Redesigning an antibody Fv against an actinomycete HU protein

The starting design is an antibody Fv that sits across a helix and the following loop of its target, an HU family DNA-binding protein from Actinomycetes. The heavy chain (HC) covers that stretch, while the light chain (LC) reaches toward a strand and a later helix.

Target sequence: MAMAQQRRISKREFIARVAARSGMPTKTVSSVYEGIFDELTSAVSNGETVVLTSFGRFYRQAHKGHKVRFGKSDVDDYPVLKFSASRSVNRHLDSDEELGESKVGAGDETMPAVS

Starting design: VH: EVQLVQSGAEVKKPGASVKVSCKASGYDFTDYAMHWVRQAPGQGLEWIGYIIPDLGVTTYARKFQGRVTMTADTSTSTVYMELSSLRSEDTAVYYCARLGEGAPNSFGYWGQGTLVTVSS VL: DVQVTQSPSSLSASVGDRVTITCRSSQSLDLFFGSNPLSWYLHKPGKAPQLLIYEASKRASGVPDRFSGSGSGTDFTLTISSLQPEDFATYYCQQEYFNSLTFGQGTKVEIK

Predicted structure:
Amino acid sequence: MAMAQQRRISKREFIARVAARSGMPTKTVSSVYEGIFDELTSAVSNGETVVLTSFGRFYRQAHKGHKVRFGKSDVDDYPVLKFSASRSVNRHLDSDEELGESKVGAGDETMPAVS
Amino acid sequence: EVQLVQSGAEVKKPGASVKVSCKASGYDFTDYAMHWVRQAPGQGLEWIGYIIPDLGVTTYARKFQGRVTMTADTSTSTVYMELSSLRSEDTAVYYCARLGEGAPNSFGYWGQGTLVTVSS
Amino acid sequence: DVQVTQSPSSLSASVGDRVTITCRSSQSLDLFFGSNPLSWYLHKPGKAPQLLIYEASKRASGVPDRFSGSGSGTDFTLTISSLQPEDFATYYCQQEYFNSLTFGQGTKVEIK
Repeated sequence: MAMAQQRRISKREFIARVAARSGMPTKTVSSVYEGIFDELTSAVSNGETVVLTSFGRFYRQAHKGHKVRFGKSDVDDYPVLKFSASRSVNRHLDSDEELGESKVGAGDETMPAVS
Repeated sequence: EVQLVQSGAEVKKPGASVKVSCKASGYDFTDYAMHWVRQAPGQGLEWIGYIIPDLGVTTYARKFQGRVTMTADTSTSTVYMELSSLRSEDTAVYYCARLGEGAPNSFGYWGQGTLVTVSS
Repeated sequence: DVQVTQSPSSLSASVGDRVTITCRSSQSLDLFFGSNPLSWYLHKPGKAPQLLIYEASKRASGVPDRFSGSGSGTDFTLTISSLQPEDFATYYCQQEYFNSLTFGQGTKVEIK
């Protein structure tokens, strides 16, 4: 492969790392994890914006359909879950202080900070 | 009752390796990471890293990258910390430690400590 | 890079005194979700450290109420409202900053 594989963290490993930092059993974290994403999905589906202070916000956005030409069916509008990161998260990513290793992930594209 | 029981004191020469064990009891071993912390004579406490026993996933402090290896044996509820290429400044009491219940990043349980002496 | 500094390095006090120890982080610990990952430990020679306070102000199980923690961001304080004979020890603060754990250099509380 021309570019290096970036390490991916599975749901199982992510939950275990959350448990490792929180002082909570892995099983408890797993249950809370499911509750977080079930509630997030429910709130967004109801048209609410979920604001996680200093991290970002989740919201529903309509993705516009389009008309197709002769002989084909139109594509209707459909809802999409969106996330917009906070300025503080993006600023932290830009600082890159604790590793000193390459800041370049294989094929990675850095989003600018938004405010 | 949570208990962490460590292996006995070790005397090593510079350039050798040491492997300290920590046997856990009183809780589900796979539910919590095990951390290691040391204290050199006359110095403060220094965090080394942790292992997630079930997955064998480790995180090491930058200072110890390349010299420390942590492993776990879930069948004996035992964690091992191996430090290689020993130097005199590695002389310290080594502790295993676990977070307290619901106490983020805070060590509620500690082993009794293992003195490792590195001398010529 | 991120450091935590305790003050004072040592102090002498009598039983019954109010004791205050401070801990200053080089970076604000109040980054995400409003938590302050700052803990306090008591350490006596020949013993393992004992957790007193976590998340800046929460008392660990079994810790007497004469121990209290306060502060946020960069400045944190441990207060012992009425010093007892068993409280003569070295105290350490400990922070977490982006999965890196760091201890202060310690404050030795000695009998006057």

Binder residues carry HC or LC and are numbered sequentially along each chain; unprefixed residues belong to the target. HC CDR2 lies along the helix from Arg12 to Ala20, and HC CDR1 and CDR3 close around its end and the loop at Gly23 to Pro25. LC Glu96 forms a salt bridge with Arg21, and LC phenylalanines meet Ser54, Phe55 and His92. Every structure here, like every gain, loss or tie, is computed rather than measured.

1. HC Tyr32Val scores below the starting design. The tyrosine rests against Gly23 and Pro25, and with valine the model finds no reliable placement for the binder. A short, branched side chain probably cannot cover this loop as a flat ring does.

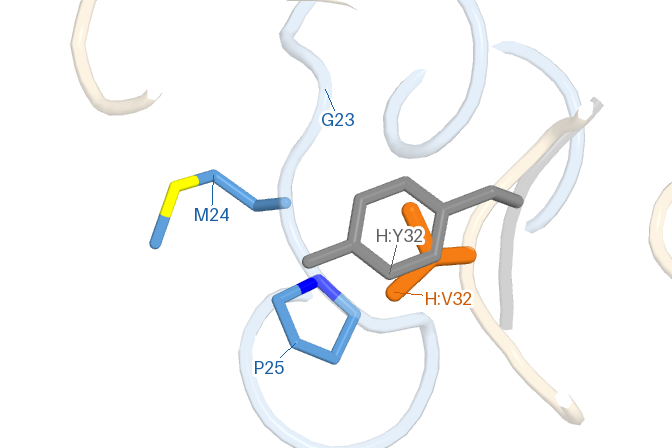
HC Tyr32Val beside Gly23, Met24 and Pro25, with the old side chain gray, the new one orange and target residues blue. Throughout, dashed lines are the polar contacts of just the one model drawn; only those that persist from model to model count as bonds in the text.

2. HC Val57Leu + LC Leu31Asp + LC Glu96Asp scores level with the start and is not kept. HC Leu57 still meets Glu13, but neither aspartate holds a steady contact, so the Arg21 salt bridge and a backbone hydrogen bond to Ser54 disappear. In the shifted pose LC Phe32 takes over the bond to Ser54 and reaches His92, which may compensate.

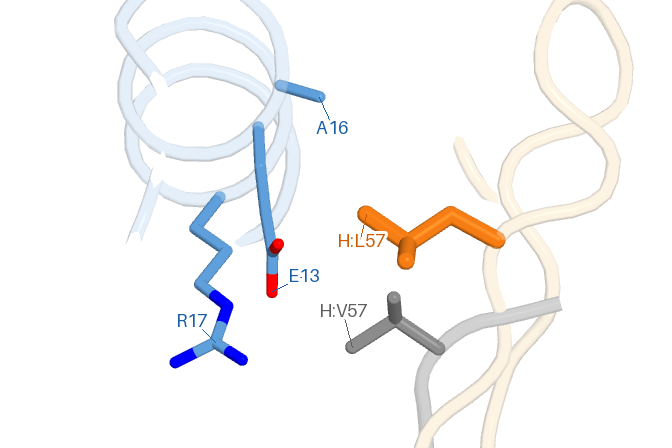
HC Val57Leu near Glu13, Ala16 and Arg17.

3. HC His35Trp + HC Asn105Glu + LC Phe33Thr makes little difference, so the start stands. The tryptophan hydrogen-bonds to the Ala20 backbone, and the glutamate keeps the main-chain bond to Arg21 while adding a salt bridge. The threonine, however, gives up the ring's contact with Phe55, and these changes may cancel.

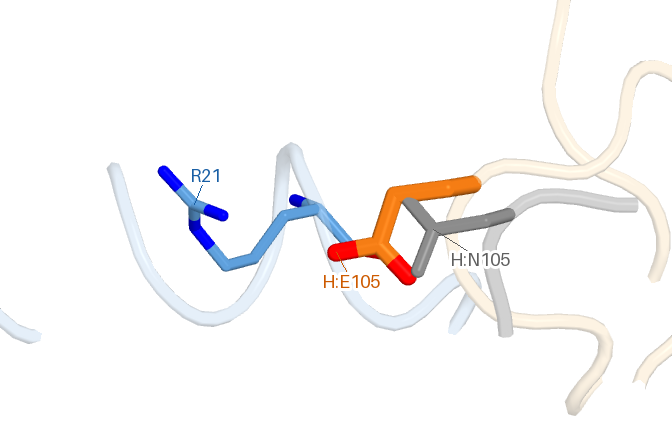
HC Asn105Glu next to Arg21.

4. With HC Leu99Asn, the design is less likely to bind than the start, by the model. Leucine lies against Arg21 and Gly23, whereas asparagine leaves the pose uncertain. The end of the helix seems to suit a nonpolar neighbour better than an amide that needs hydrogen-bond partners.

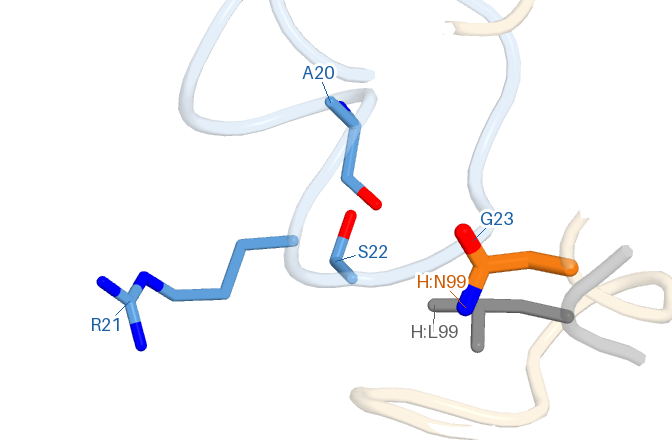
HC Leu99Asn beside Ala20, Arg21, Ser22 and Gly23.

5. HC Asp54Glu + LC Phe98Tyr + LC Leu101Arg roughly ties with the start and is set aside. The longer acid retains the salt bridge to Arg12, the tyrosine touches target Glu98 as well as His92, and the arginine finds no lasting partner. The pose moves, costing HC contacts at Ala20 and Arg21.

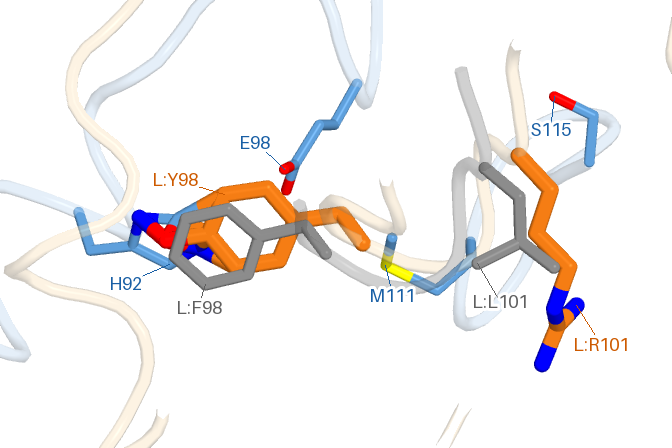
LC Phe98Tyr + LC Leu101Arg with target His92, Glu98, Met111 and Ser115.

6. LC Phe98Lys scores above the start and becomes the best design so far. Lysine preserves the contact with His92, reaches Pro112 and forms a salt bridge with target Asp96, while a shift brings LC Phe32 against His92. A flexible chain with a positive tip plausibly suits this acidic stretch, offering a charge pairing that neither aromatic residue can.

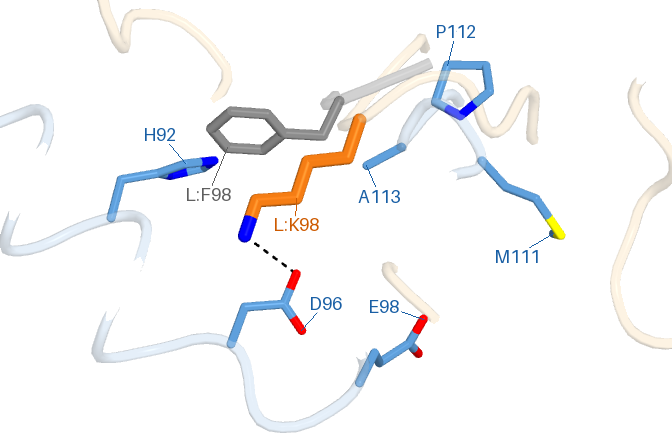
LC Phe98Lys among target His92, Asp96, Glu98 and Pro112.

7. LC Glu96Arg scores about the same as design 6 and is not carried forward. The salt bridge to Arg21 gives way to contact between like charges, and LC CDR3 slips off His92. HC Asp31 gains a hydrogen bond to the Lys27 backbone, perhaps offsetting this. As in design 2, the bridge looks dispensable.

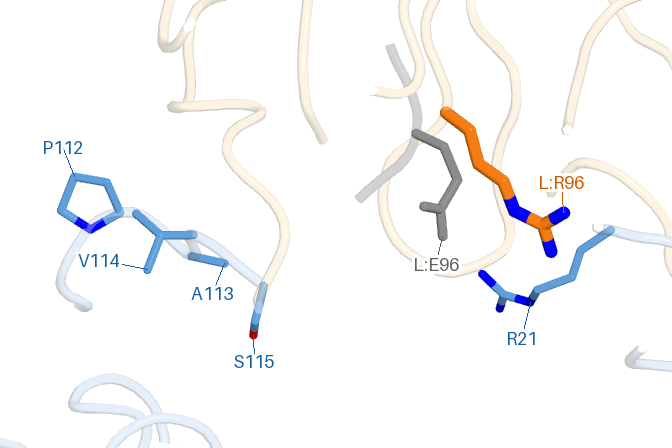
LC Glu96Arg near Arg21 and the stretch from Pro112 to Ser115.

8. By the model, HC Leu55Ile + HC Glu101Tyr + LC Phe32Leu is more likely to bind than design 6, and all three replacements are kept. HC Ile55 stays against Arg12 and Glu13. HC Tyr101 covers Met24 and Pro25, where the glutamate only grazed Gly23, and LC Leu32 trades Ser54 for Ser88 while retaining Val89 and His92. As the pose adjusts, HC Asp31 bonds to the Lys27 backbone and LC Lys98 leaves His92. A ring over the nonpolar loop is an attractive explanation, but no design isolates it.

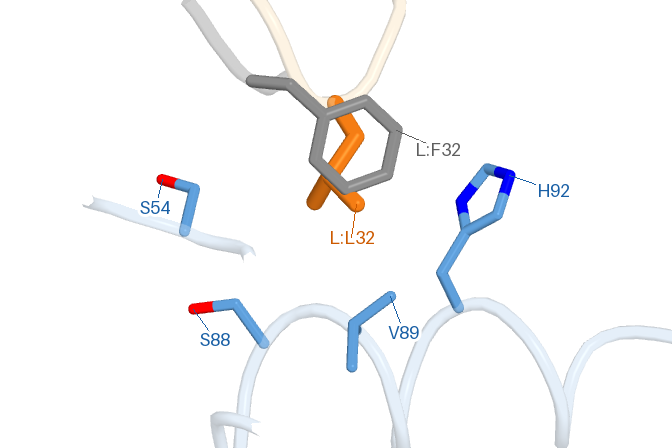
LC Phe32Leu with Ser54, Ser88, Val89 and His92.

9. HC Ile52Leu + HC Val57Lys + HC Ala103Tyr comes out even with design 8, which remains the best design so far. Isoleucine spans Ala16, Arg17 and Ala20, but leucine reaches only Ala16. The lysine stays by Glu13, and the tyrosine merely brushes Ser22 and Gly23, as alanine does. New contacts from LC Leu32 to Ser54 and Phe55 may balance the reduced coverage of the helix.

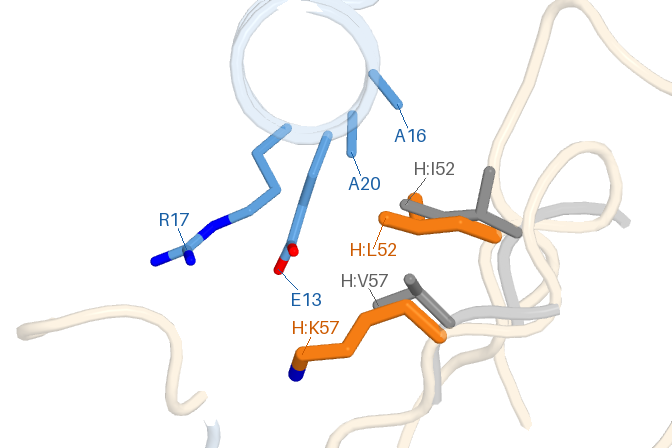
HC Ile52Leu + HC Val57Lys along Glu13, Ala16, Arg17 and Ala20.

10. HC Tyr50Phe + HC Ile51Leu + LC Leu32Val also scores on a par with design 8 and is dropped. Without its hydroxyl, the HC 50 ring no longer holds Ala20, and HC 51 has no steady contact either way. LC Val32 swaps Ser88 for Ser54 but keeps Val89 and His92, suggesting that this patch accepts nonpolar side chains of several sizes.

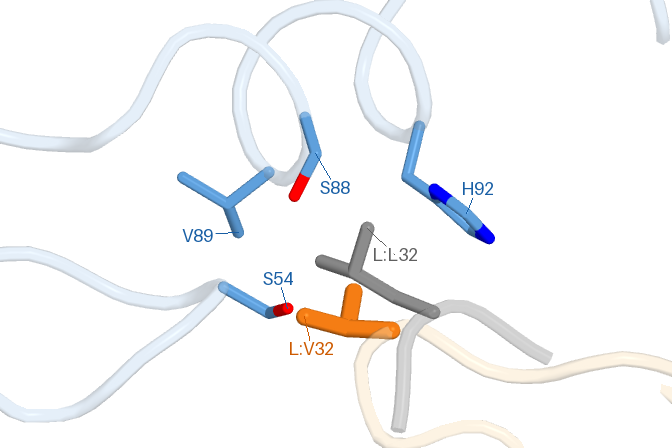
LC Leu32Val with Ser54, Ser88, Val89 and His92.

11. HC Tyr50Trp + HC Ile51Thr + HC Ala103His scores below design 8. Tryptophan contacts Arg17 and Ala20, just the residues that HC Ile52 loses, so the larger ring may be displacing a useful neighbour. The threonine has no stable target contact and the histidine only skims Ser22 and Gly23, though either could affect loop shape.

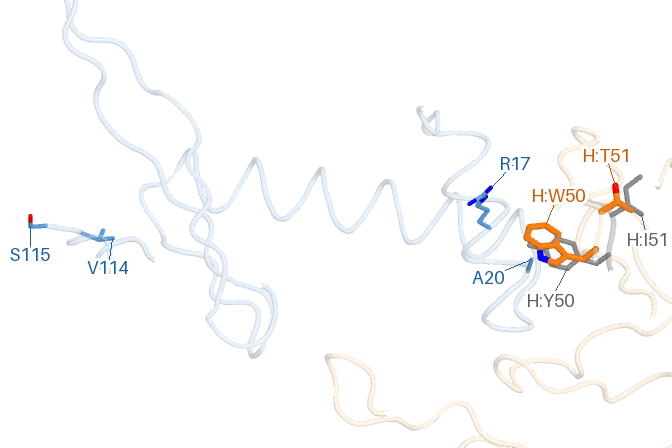
HC Tyr50Trp + HC Ile51Thr with Arg17, Ala20, Val114 and Ser115.

12. HC Val57Lys + HC Ala103Tyr + LC Leu31Ser scores above design 8 and becomes the best design so far. HC 57 moves from Glu13 to Arg17, its new charge close to the positive Arg7. The tyrosine remains marginal, and LC 31 has no steady partner before or after. These contacts explain little, but the shifted pose may help: HC Asp54 gains a backbone hydrogen bond to Arg12 and HC Ile55 reaches Ala16, although HC Asn105 loses some contact with Arg21. Design 9 shares both HC replacements, so the difference points to retaining HC Ile52, adding LC Ser31, or both.

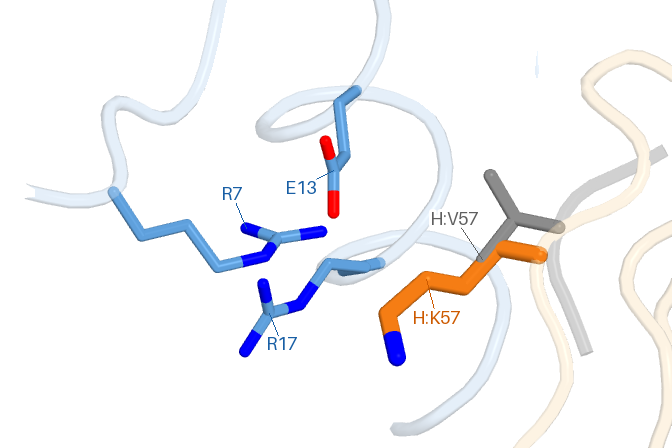
HC Val57Lys near Arg7, Glu13 and Arg17.

13. HC Ala33Thr leaves the score essentially unchanged, and design 12 stays. Alanine sits against Ala20, whereas the bulkier threonine only just reaches Ala16. The binder seems to slide along the helix, exchanging contacts: HC Ile52 leaves Arg17 and Ala20 for Glu13, and HC Thr30 replaces HC Asp54 in the backbone bond to Arg12.

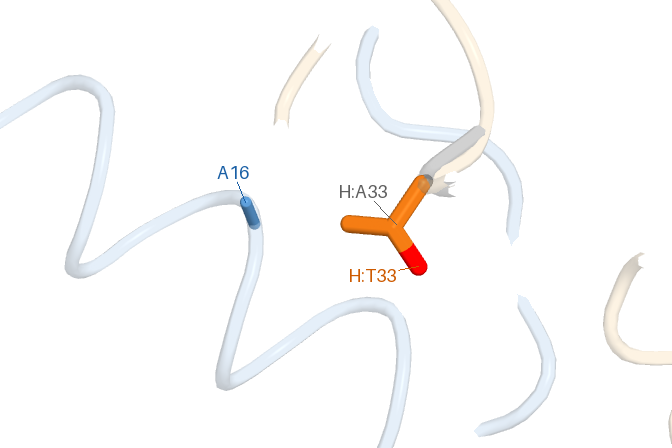
HC Ala33Thr beside Ala16, with the old binder laid onto the new pose.

14. HC Asp54Glu + HC Tyr103Pro + LC Lys98Phe scores far below design 12. The contacts do not account for this: glutamate keeps the bonds to Arg12, proline grazes the same residues as tyrosine, and phenylalanine touches target Glu98 where lysine by now has no steady partner. Proline may constrain HC CDR3, and the LC replacement undoes design 6, but their shares cannot be separated.

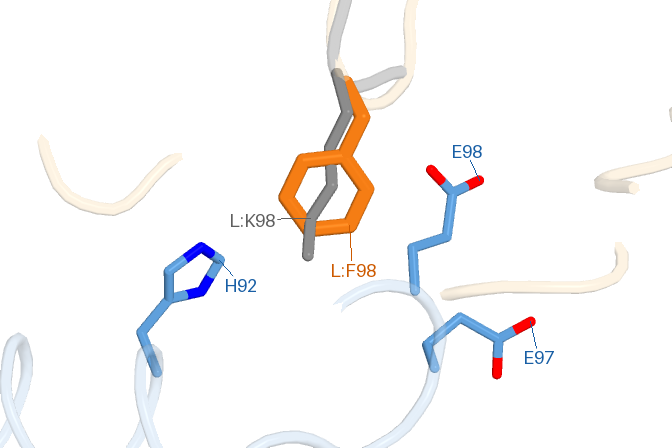
LC Lys98Phe with target His92, Glu97 and Glu98.

Design 12 is the best overall, carrying HC Leu55Ile + HC Val57Lys + HC Glu101Tyr + HC Ala103Tyr + LC Leu31Ser + LC Phe32Leu + LC Phe98Lys. It scores far above the start, and its interface is predicted with moderate confidence.

Final design: VH: EVQLVQSGAEVKKPGASVKVSCKASGYDFTDYAMHWVRQAPGQGLEWIGYIIPDIGKTTYARKFQGRVTMTADTSTSTVYMELSSLRSEDTAVYYCARLGYGYPNSFGYWGQGTLVTVSS VL: DVQVTQSPSSLSASVGDRVTITCRSSQSLDSLFGSNPLSWYLHKPGKAPQLLIYEASKRASGVPDRFSGSGSGTDFTLTISSLQPEDFATYYCQQEYKNSLTFGQGTKVEIK

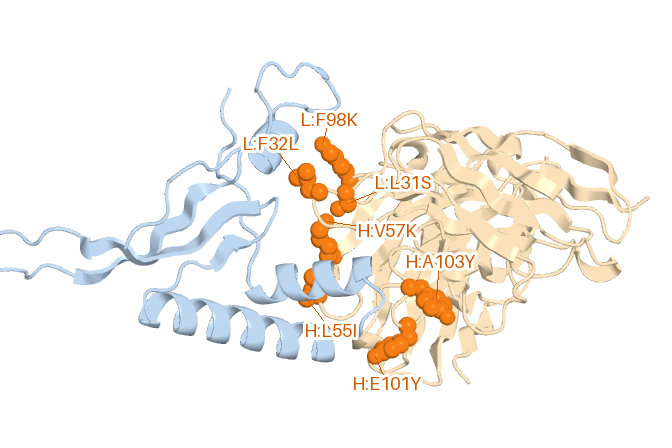
The final complex, with the target pale blue, the binder pale orange and side chains that differ from the start as orange spheres.

The predictions favor a binder that covers the target from Arg12 to Lys27 with nonpolar side chains: aromatics at HC 32 and HC 101 around Pro25, leucine at HC 99 by Arg21 and Gly23, and aliphatic residues at HC 52 and HC 55 along the helix. Acids meet the basic ends of this stretch, HC Asp54 at Arg12 and HC Asp28 and HC Asp31 at Lys27, while HC Gly102 and HC Asn105 pair with the target's backbone. On the LC side, they favor a nonpolar residue at LC 32 against Val89 and His92, and lysine at LC 98, the only replacement to improve the score on its own, although its salt bridge does not persist.

The model disfavors valine at HC 32 and asparagine at HC 99. Tryptophan at HC 50 and proline at HC 103 also deserve caution, though each appears only alongside other replacements. Charge pairing with Arg21 seems to matter less, since designs that add, remove or reverse it all score about even.